The target is a bacterial divalent cation tolerance protein, or possibly one domain of it: MLNYIVVFITTSSINEAKKIGRALVEEKLVACSNIISPIRSIYRWQGKICDDKEALIILKTKKKTV

The starting binder is an antibody Fv: VH: EVQLVESGGGLVQPGGSLRLSCAASGFTFSDYDFNWVRQAPGKGLEWVSYIFPYFRLKYYADSVKGRFTISRDNAKNSLYLQMNSLRAEDTAVYYCARYADNVKPGEPRFHWGQGTLVTVSS VL: DIQLTQSPSSLSASVGDRVTITCQASQDNDDDVNWYQQKPGKAPKLLIYDTDKLETGVPSRFSGSGSGTDFTFTISSLQPEDIATYYCQQEGKYLRWTFGGGTKVEIK

Co-folded model of the target and the binder:
């Protein structure tokens, strides 16, 4: 029985997300790649609250390929 | 601070093999993709190979495909380039490079090692 | 298979001059260009990423522009420490890098 998982990758840009997502599908390492952009990345850095636009890649793959 | 230190270069005869290492420190090695870039004496920069931190996603320049193998050992914080069937045109300084698209404010995106020289000569 | 054609291959200019280097991609891959500076015996240094953005610590006299297949790197006022070879680079759509042939910049 094959175990499927969902993997989440964040990238700083939609362009980088498209490159990674496309490469993984073309190399048959994931079944599909769904990209959401923009996302808001809110985090603390050096005592300040940062709020950046990023992208999210949602990957569906077999556990063994990760 | 981010550091990348290449080693394993030297003089080798055509048809020989070498394994380059890139020791990394100052960051979480397992989170990053890496590249090898080379520069023949007096020539421009040439991309050699790429490795993604997840999956077995790797790419090679056509000039080295089938002869070179990129690999990583996350337990040792080390990147490797296994070079087989070496040719005179492989003579170059080899750099490992970390490019990070998602850096914190004020942090550089690119880090290069200082390079290691490979000389392929009879 | 992307090729980057960089022009000119070399140039000489005076301190204070505006210097322009061009980089032309063989096809439009909907991708940005990075620009690197390299001094003899040293590793390359990133100056411009994503076509027009300055890397941390890079002086504002350096700039980049362009889109599609045509990209430009500019030094607004050449300084003696800017003597170097400059390279353009793209990642392409499959995480593979291509470098331009380089432009050697000298002071006359």
């Amino acid at each position: 029985m094959l175990n499927y998982i969902v993997v989440f990758i964040t990238t700083s840009s939609i362009n980088e997300a498209k490159k990674i997502g496309r490469a993984l599908v073309e190399e048959k390492l994931v079944a599909c790649s769904n990209i959401i952009s923009p996302i808001r990345s809110i985090y603390r850095w050096q005592g300040k609250i940062c709020d950046d636009k990023e992208a999210l890649i949602i990957l569906k793959t077999k556990k063994k390929t990760v | 601070e981010v550091q990348l230190v290449e080693s394993g270069g030297g003089l080798v005869q055509p048809g020989g093999s070498l394994r380059l290492s890139c020791a990394a420190s100052g960051f979480t090695f397992s989170d990053y993709d890496f590249n090898w870039v080379r520069q023949a004496p007096g020539k421009g920069l040439e991309w050699v190979s790429y490795i993604f931190p997840y999956f077995r996603l790797k790419y090679y320049a056509d000039s080295v495909k089938g002869r070179f193998t990129i690999s990583r050992d996350n337990a040792k914080n080390s990147l490797y380039l296994q070079m087989n069937s070496l040719r005179a045109e492989d003579t170059a300084v080899y750099y490992c490079a970390r490019y990070a698209d998602n850096v914190k404010p004020g942090e550089p995106r690119f880090h290069w090692g200082q390079g290691t020289l490979v000389t392929v000569s009879s | 298979d992307i090729q980057l054609t960089q022009s000119p291959s070399s140039l000489s200019a005076s301190v204070g001059d505006r210097v322009t280097i061009t980089c032309q991609a063989s096809q439009d891959n909907d991708d940005d260009v990075n620009w690197y500076q390299q001094k003899p015996g040293k590793a390359p240094k990133l100056l411009i990423y994503d076509t027009d953005k300055l890397e941390t610590g890079v002086p504002s006299r350096f700039s980049g522009s362009g889109s599609g297949t045509d990209f430009t790197f500019t030094i607004s006022s050449l300084q003696p420490e800017d003597i170097a070879t400059y390279y353009c680079q793209q990642e392409g759509k499959y995480l593979r890098w291509t470098f331009g042939g380089g432009t050697k910049v000298e002071i006359k």

Numbering is sequential along each chain. At the site, the heavy-chain CDR-H2 loop covers a hydrophobic patch that includes target I9, I20, L24 and L29. CDR-H3 runs past target S12 to the aromatic pair Y43 and W45, while the light chain faces a charged helical stretch around target K19 and E26. All structures and binding outcomes here come from computed models of the interface, not from measurement.

## Variant 1: light-chain 31, 94 and 95

Light-chain D31→E, Y94→F and L95→M are together predicted to bind worse than the starting design. Originally, D31 forms a salt bridge with target K19, Y94 hydrogen-bonds to target E26, and L95 rests on target K19 and I20. Phenylalanine lacks the hydroxyl for that hydrogen bond, but the variant cannot be placed reliably on the target, so the cause stays open.

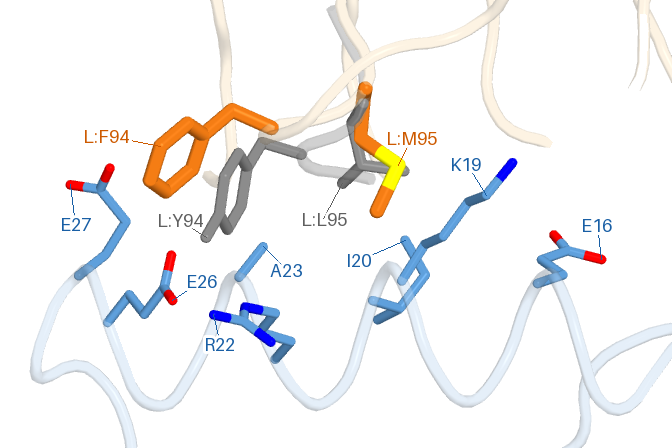
Light-chain L95→M and Y94→F near target K19, I20, R22 and E26, with old side chains gray, new ones orange and target residues blue. Throughout, dashed lines are the polar contacts of just the one model drawn; the discussion ignores those that don't recur across predictions.

## Variant 2: heavy-chain 52, light-chain 94 and 96

Heavy-chain F52→I with light-chain Y94→F and R96→V is predicted to be very harmful. The F52 ring lies against target I9 and I20, whereas R96 only grazes target E27. Again the model finds no dependable binding position. Both variants carrying Y94→F have fared poorly, which casts suspicion on it without isolating it.

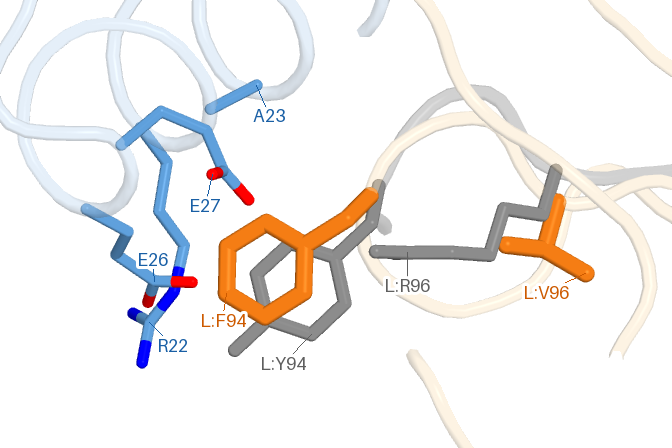
Light-chain Y94→F and R96→V, overlaid on the earlier design's pose, near target R22, E26 and E27.

## Variant 3: heavy-chain 101

Heavy-chain D101→L is predicted to be helpful. The aspartate hydrogen-bonds to target S12 but holds its negative charge close to target E16. Leucine packs against target T11, E16 and I20 and keeps a backbone hydrogen bond to S12, while heavy-chain Y99 and V103 gain contacts nearby. Trading repulsion for nonpolar packing probably explains the gain. This becomes the best design so far.

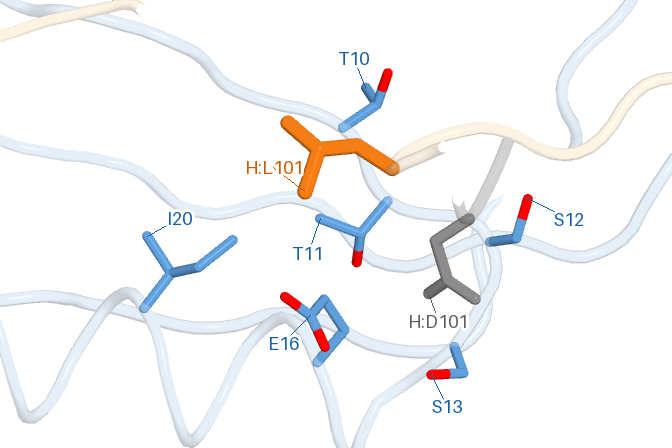
Heavy-chain D101→L among target T11, S12, E16 and I20.

## Variant 4: heavy-chain 102

With heavy-chain N102→Q, predicted binding is about the same. Asparagine hydrogen-bonds to target T10, including its backbone. The longer glutamine instead packs on target T10 and T11 and hydrogen-bonds to target E54, while heavy-chain L101 loses its hold on T11. The exchange appears even, and N102 stays.

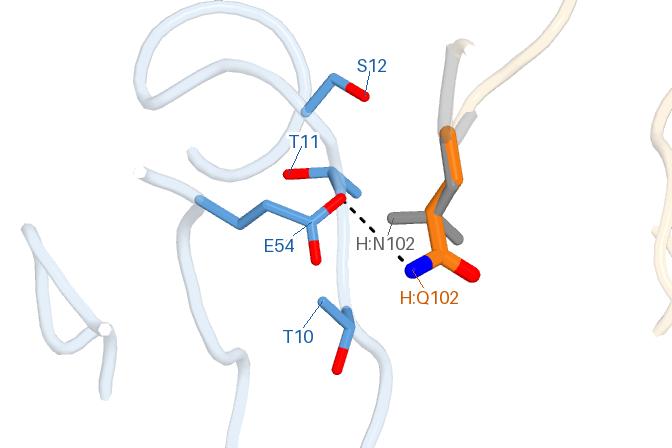
Heavy-chain N102→Q beside target T10, T11 and E54.

## Variant 5: heavy-chain 52 and 99, light-chain 95

Combining heavy-chain F52→W and Y99→N with light-chain L95→R is predicted to be harmful. Tryptophan keeps target I9 and I20 and reaches L24. Arginine forms a salt bridge with target E16 but no longer packs on K19, and the short asparagine gives up the tyrosine's hydrogen bond and packing with E16. Those losses may outweigh the gains, and none of the substitutions is kept.

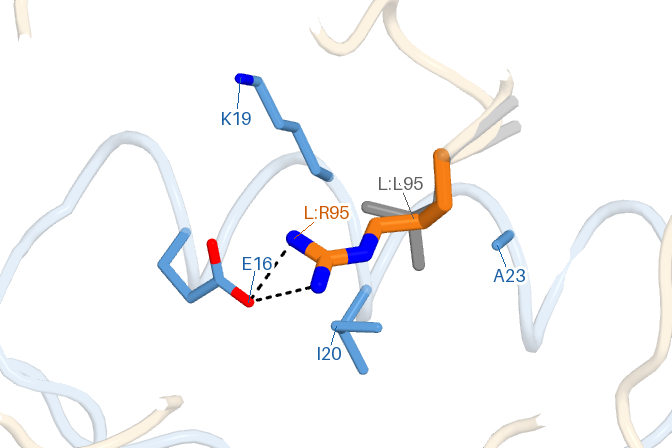
Light-chain L95→R near target E16, K19 and I20.

## Variant 6: heavy-chain 57

The design is predicted to bind worse with heavy-chain L57→V alone. Leucine sits against target L24, E27 and L29, whereas valine, a carbon shorter, only brushes the two leucines. Hydrophobic character seems insufficient here without the reach, so L57 stays.

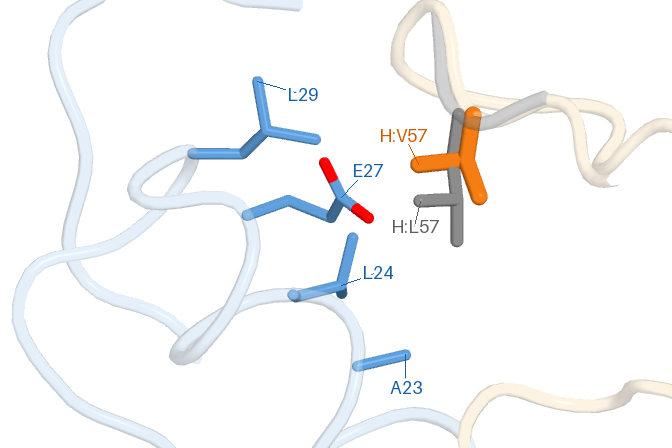
Heavy-chain L57→V facing target L24, E27 and L29.

## Variant 7: heavy-chain 56 and 104, light-chain 32

Heavy-chain R56→P and K104→R with light-chain D32→P are predicted to bind better. Proline 56 exchanges a hydrogen bond to the backbone of target K64 for packing on L29, and heavy-chain F52 and L57 extend their contacts to target L24 and A23. Arginine 104 lies on target Y43 and W45, as lysine did, and adds a salt bridge with E54. Light-chain 32 remains marginal, near target N15.

Heavy-chain Y59 loses target E27, but the added packing and charge pairing plausibly compensate. All three substitutions enter the best design so far, with their individual shares unknown.

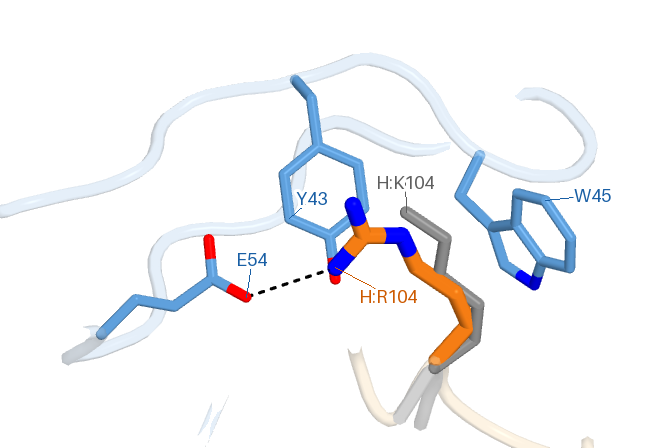
Heavy-chain K104→R with target Y43, W45 and E54.

## Variant 8: heavy-chain 99, light-chain 92 and 93

Heavy-chain Y99→K with light-chain G92→L and K93→D is predicted to be helpful. Lysine 99 replaces a hydrogen bond and packing on target E16 with a salt bridge. At light-chain 93, a lysine grazing target K19 becomes an aspartate that pairs with it. Better charge matching is a reasonable explanation, though hydrogen bonds also return from heavy-chain Y59 to target E27 and from light-chain Y94 to E26.

In exchange, light-chain 92 loses its backbone hydrogen bond to K19, light-chain E91 its salt bridge there, and heavy-chain L101 its packing on target I20. The whole set carries forward as the best design so far.

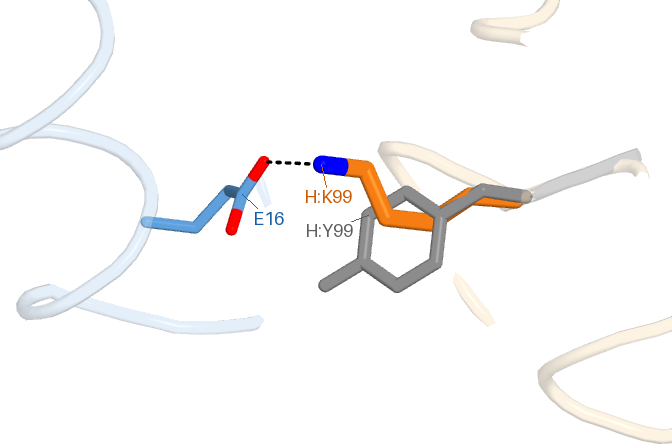
Heavy-chain Y99→K beside target E16.

## Variant 9: heavy-chain 33, 56 and 59

Heavy-chain D33→E, P56→Y and Y59→N are predicted to bind worse. Position 33 remains acidic beside target E16, tyrosine 56 makes little contact with target L29, and asparagine 59 loses the hydrogen bond to E27 and the packing on A23 and E27. Thinner coverage by CDR-H2 may be responsible, and the variant is dropped.

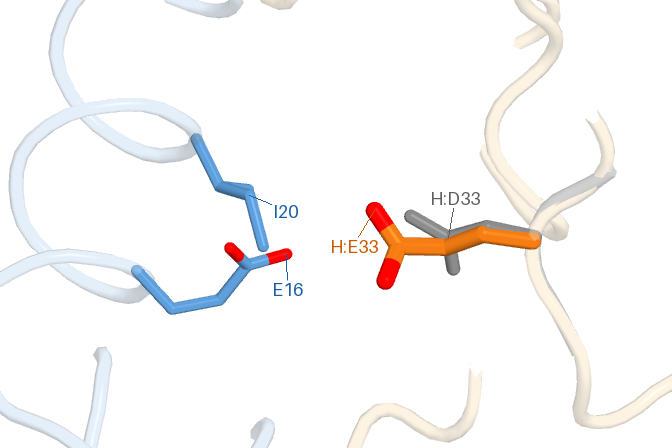
Heavy-chain D33→E near target E16 and I20.

## Variant 10: light-chain 93

Light-chain D93→L is predicted to be harmless but no improvement. The salt bridge to target K19 disappears, leaving leucine in glancing contact with K19 and R22. This bridge therefore looks dispensable, perhaps because light-chain D31 also pairs with K19. D93 is retained.

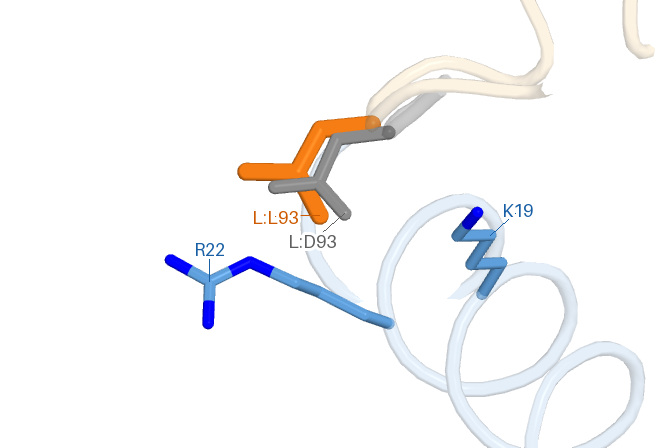
Light-chain D93→L near target K19 and R22.

## Variant 11: heavy-chain 110

Heavy-chain F110→Y leaves predicted binding essentially unchanged. Neither ring makes a lasting contact with the target, so the added hydroxyl has no evident partner there. F110 stays.

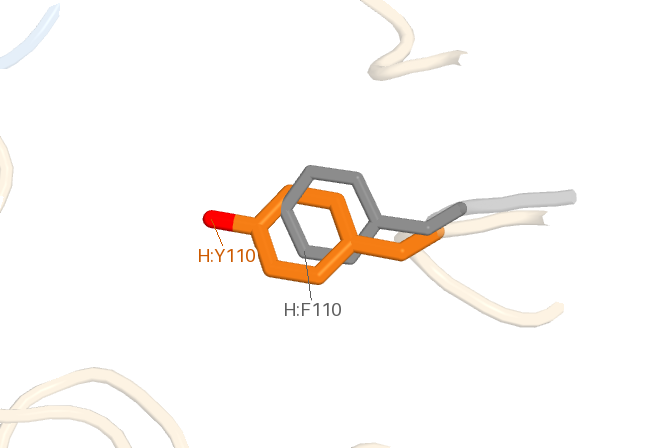
Heavy-chain F110→Y, with no target residue near enough to draw.

## Variant 12: heavy-chain 33 and 102, light-chain 55

Heavy-chain D33→P and N102→T with light-chain E55→Q are predicted to be neutral overall. Proline removes a negative charge near target E16 without making a steady contact. Threonine packs on target T10 and T11 but loses the hydrogen bonds that asparagine now makes to T10 and E54. Light-chain 55 does not engage the target in either form. A gain and a loss may cancel, or each may be minor; the best design so far stands.

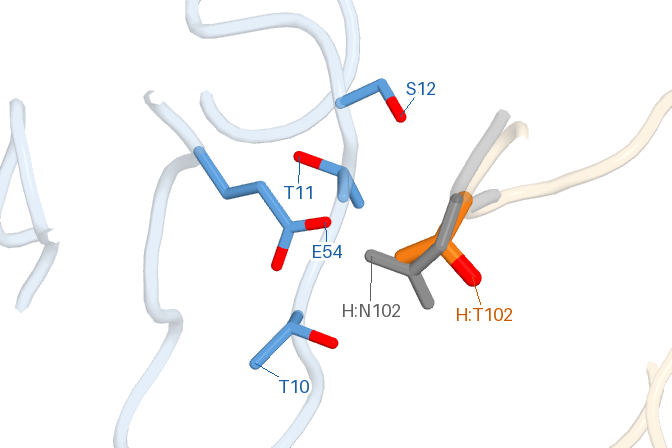
Heavy-chain N102→T beside target T10, T11 and E54.

## Variant 13: heavy-chain 101, 102 and 105

Heavy-chain L101→F, N102→I and P105→T are predicted to bind far worse. Phenylalanine keeps target T11 and S12 and reaches I20. Isoleucine trades hydrogen bonds for packing, much as threonine did without overall harm. The clearest loss is at 105, where proline packs on target W45 and C50 and makes a backbone hydrogen bond to W45, while threonine only skims them. Proline may also hold the loop in shape, although its role is not isolated. The set is discarded.

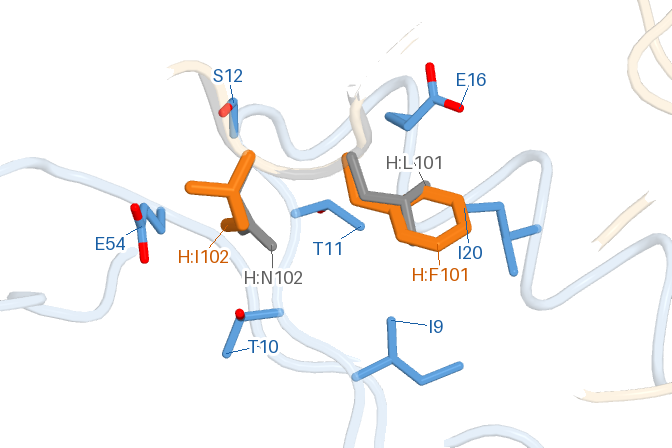
Heavy-chain L101→F and N102→I near target T10, T11, S12, I20 and E54.

## Variant 14: heavy-chain 56 and 102, light-chain 92

Heavy-chain P56→R and N102→G with light-chain L92→T are predicted to be strongly harmful. Arginine loses the packing on target L29, and glycine has no side chain to engage T10 or E54. Light-chain 92 stays at the fringe of target K19. Heavy-chain V103 gains target D52 and E54, but heavy-chain F52, Y54 and L101 lose target L24, I9 and T11, respectively. This suggests that both loops sit less snugly, and nothing is carried forward.

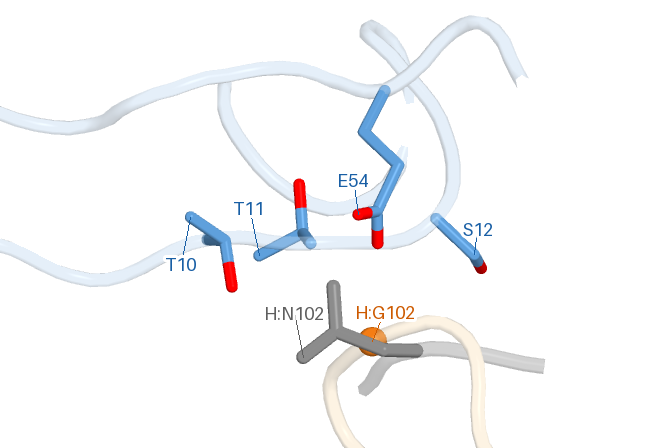
Heavy-chain N102→G near target T10, T11, S12 and E54.

## Variant 15: heavy-chain 52 and 99, light-chain 31

With heavy-chain F52→G and K99→Y and light-chain D31→N, the design is predicted to bind much worse. The substitutions remove the ring covering target I9, I20 and L24, along with the charges that pair with E16 and K19. No trustworthy complex emerges. Since earlier designs accommodate Y99, the missing ring or light-chain charge seems the likelier source of so large a drop. The variant is set aside.

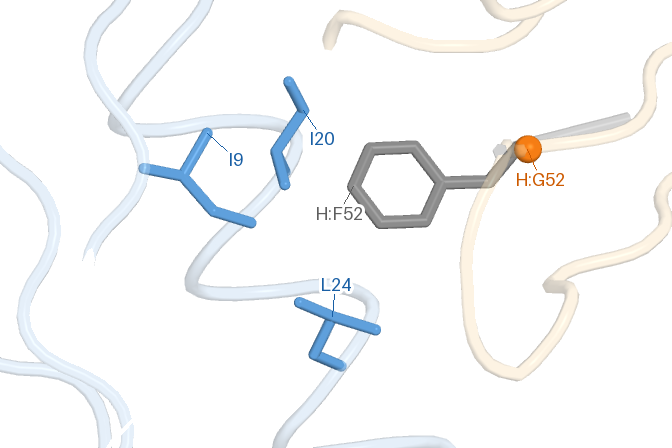
Heavy-chain F52→G, overlaid on the earlier design's pose, by target I9, I20 and L24.

## Variant 16: heavy-chain 54

Heavy-chain Y54→F makes no appreciable difference to predicted binding. Both rings pack on target I9, so the hydroxyl appears unnecessary. Y54 is retained.

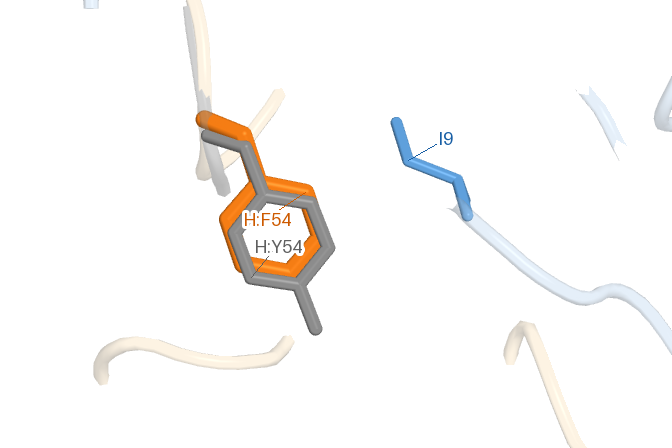
Heavy-chain Y54→F against target I9.

## The resulting design and what the target wants

The best design overall is variant 8: VH: EVQLVESGGGLVQPGGSLRLSCAASGFTFSDYDFNWVRQAPGKGLEWVSYIFPYFPLKYYADSVKGRFTISRDNAKNSLYLQMNSLRAEDTAVYYCARKALNVRPGEPRFHWGQGTLVTVSS VL: DIQLTQSPSSLSASVGDRVTITCQASQDNDDPVNWYQQKPGKAPKLLIYDTDKLETGVPSRFSGSGSGTDFTFTISSLQPEDIATYYCQQELDYLRWTFGGGTKVEIK

It carries heavy-chain R56→P, Y99→K, D101→L and K104→R, and light-chain D32→P, G92→L and K93→D. It is predicted to bind far better than the start, with moderate confidence in the modelled interface.

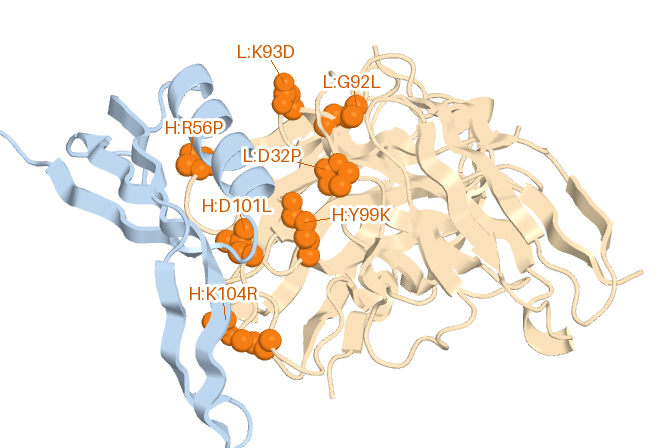
The whole final complex, with the target pale blue, the binder pale orange and side chains that differ from the start as orange spheres.

The predictions favor full nonpolar coverage of the target's hydrophobic patch. Heavy-chain F52, an aromatic ring at 54, P56 and L57 provide it, along with F55, which contacts the patch extensively but is never varied. Heavy-chain Y59 adds packing and a hydrogen bond to target E27.

In CDR-H3, they favor leucine over aspartate at 101, a positive charge at 99 for target E16, and R104 and P105 against target W45, with the arginine also pairing with E54. Asparagine or glutamine suits 102. On the light chain, they favor keeping acidic D31 and nonpolar L95 at target K19, and the Y94 hydroxyl at E26. Light-chain 93 and heavy-chain 110 appear more tolerant.

The clearest things to avoid, on these predictions, are an acid at heavy-chain 101 and a shortened side chain at heavy-chain 57, each tested alone. Replacing heavy-chain F52, P105 or light-chain Y94, or putting glycine at heavy-chain 102, also looks risky, though that evidence comes only from combined substitutions.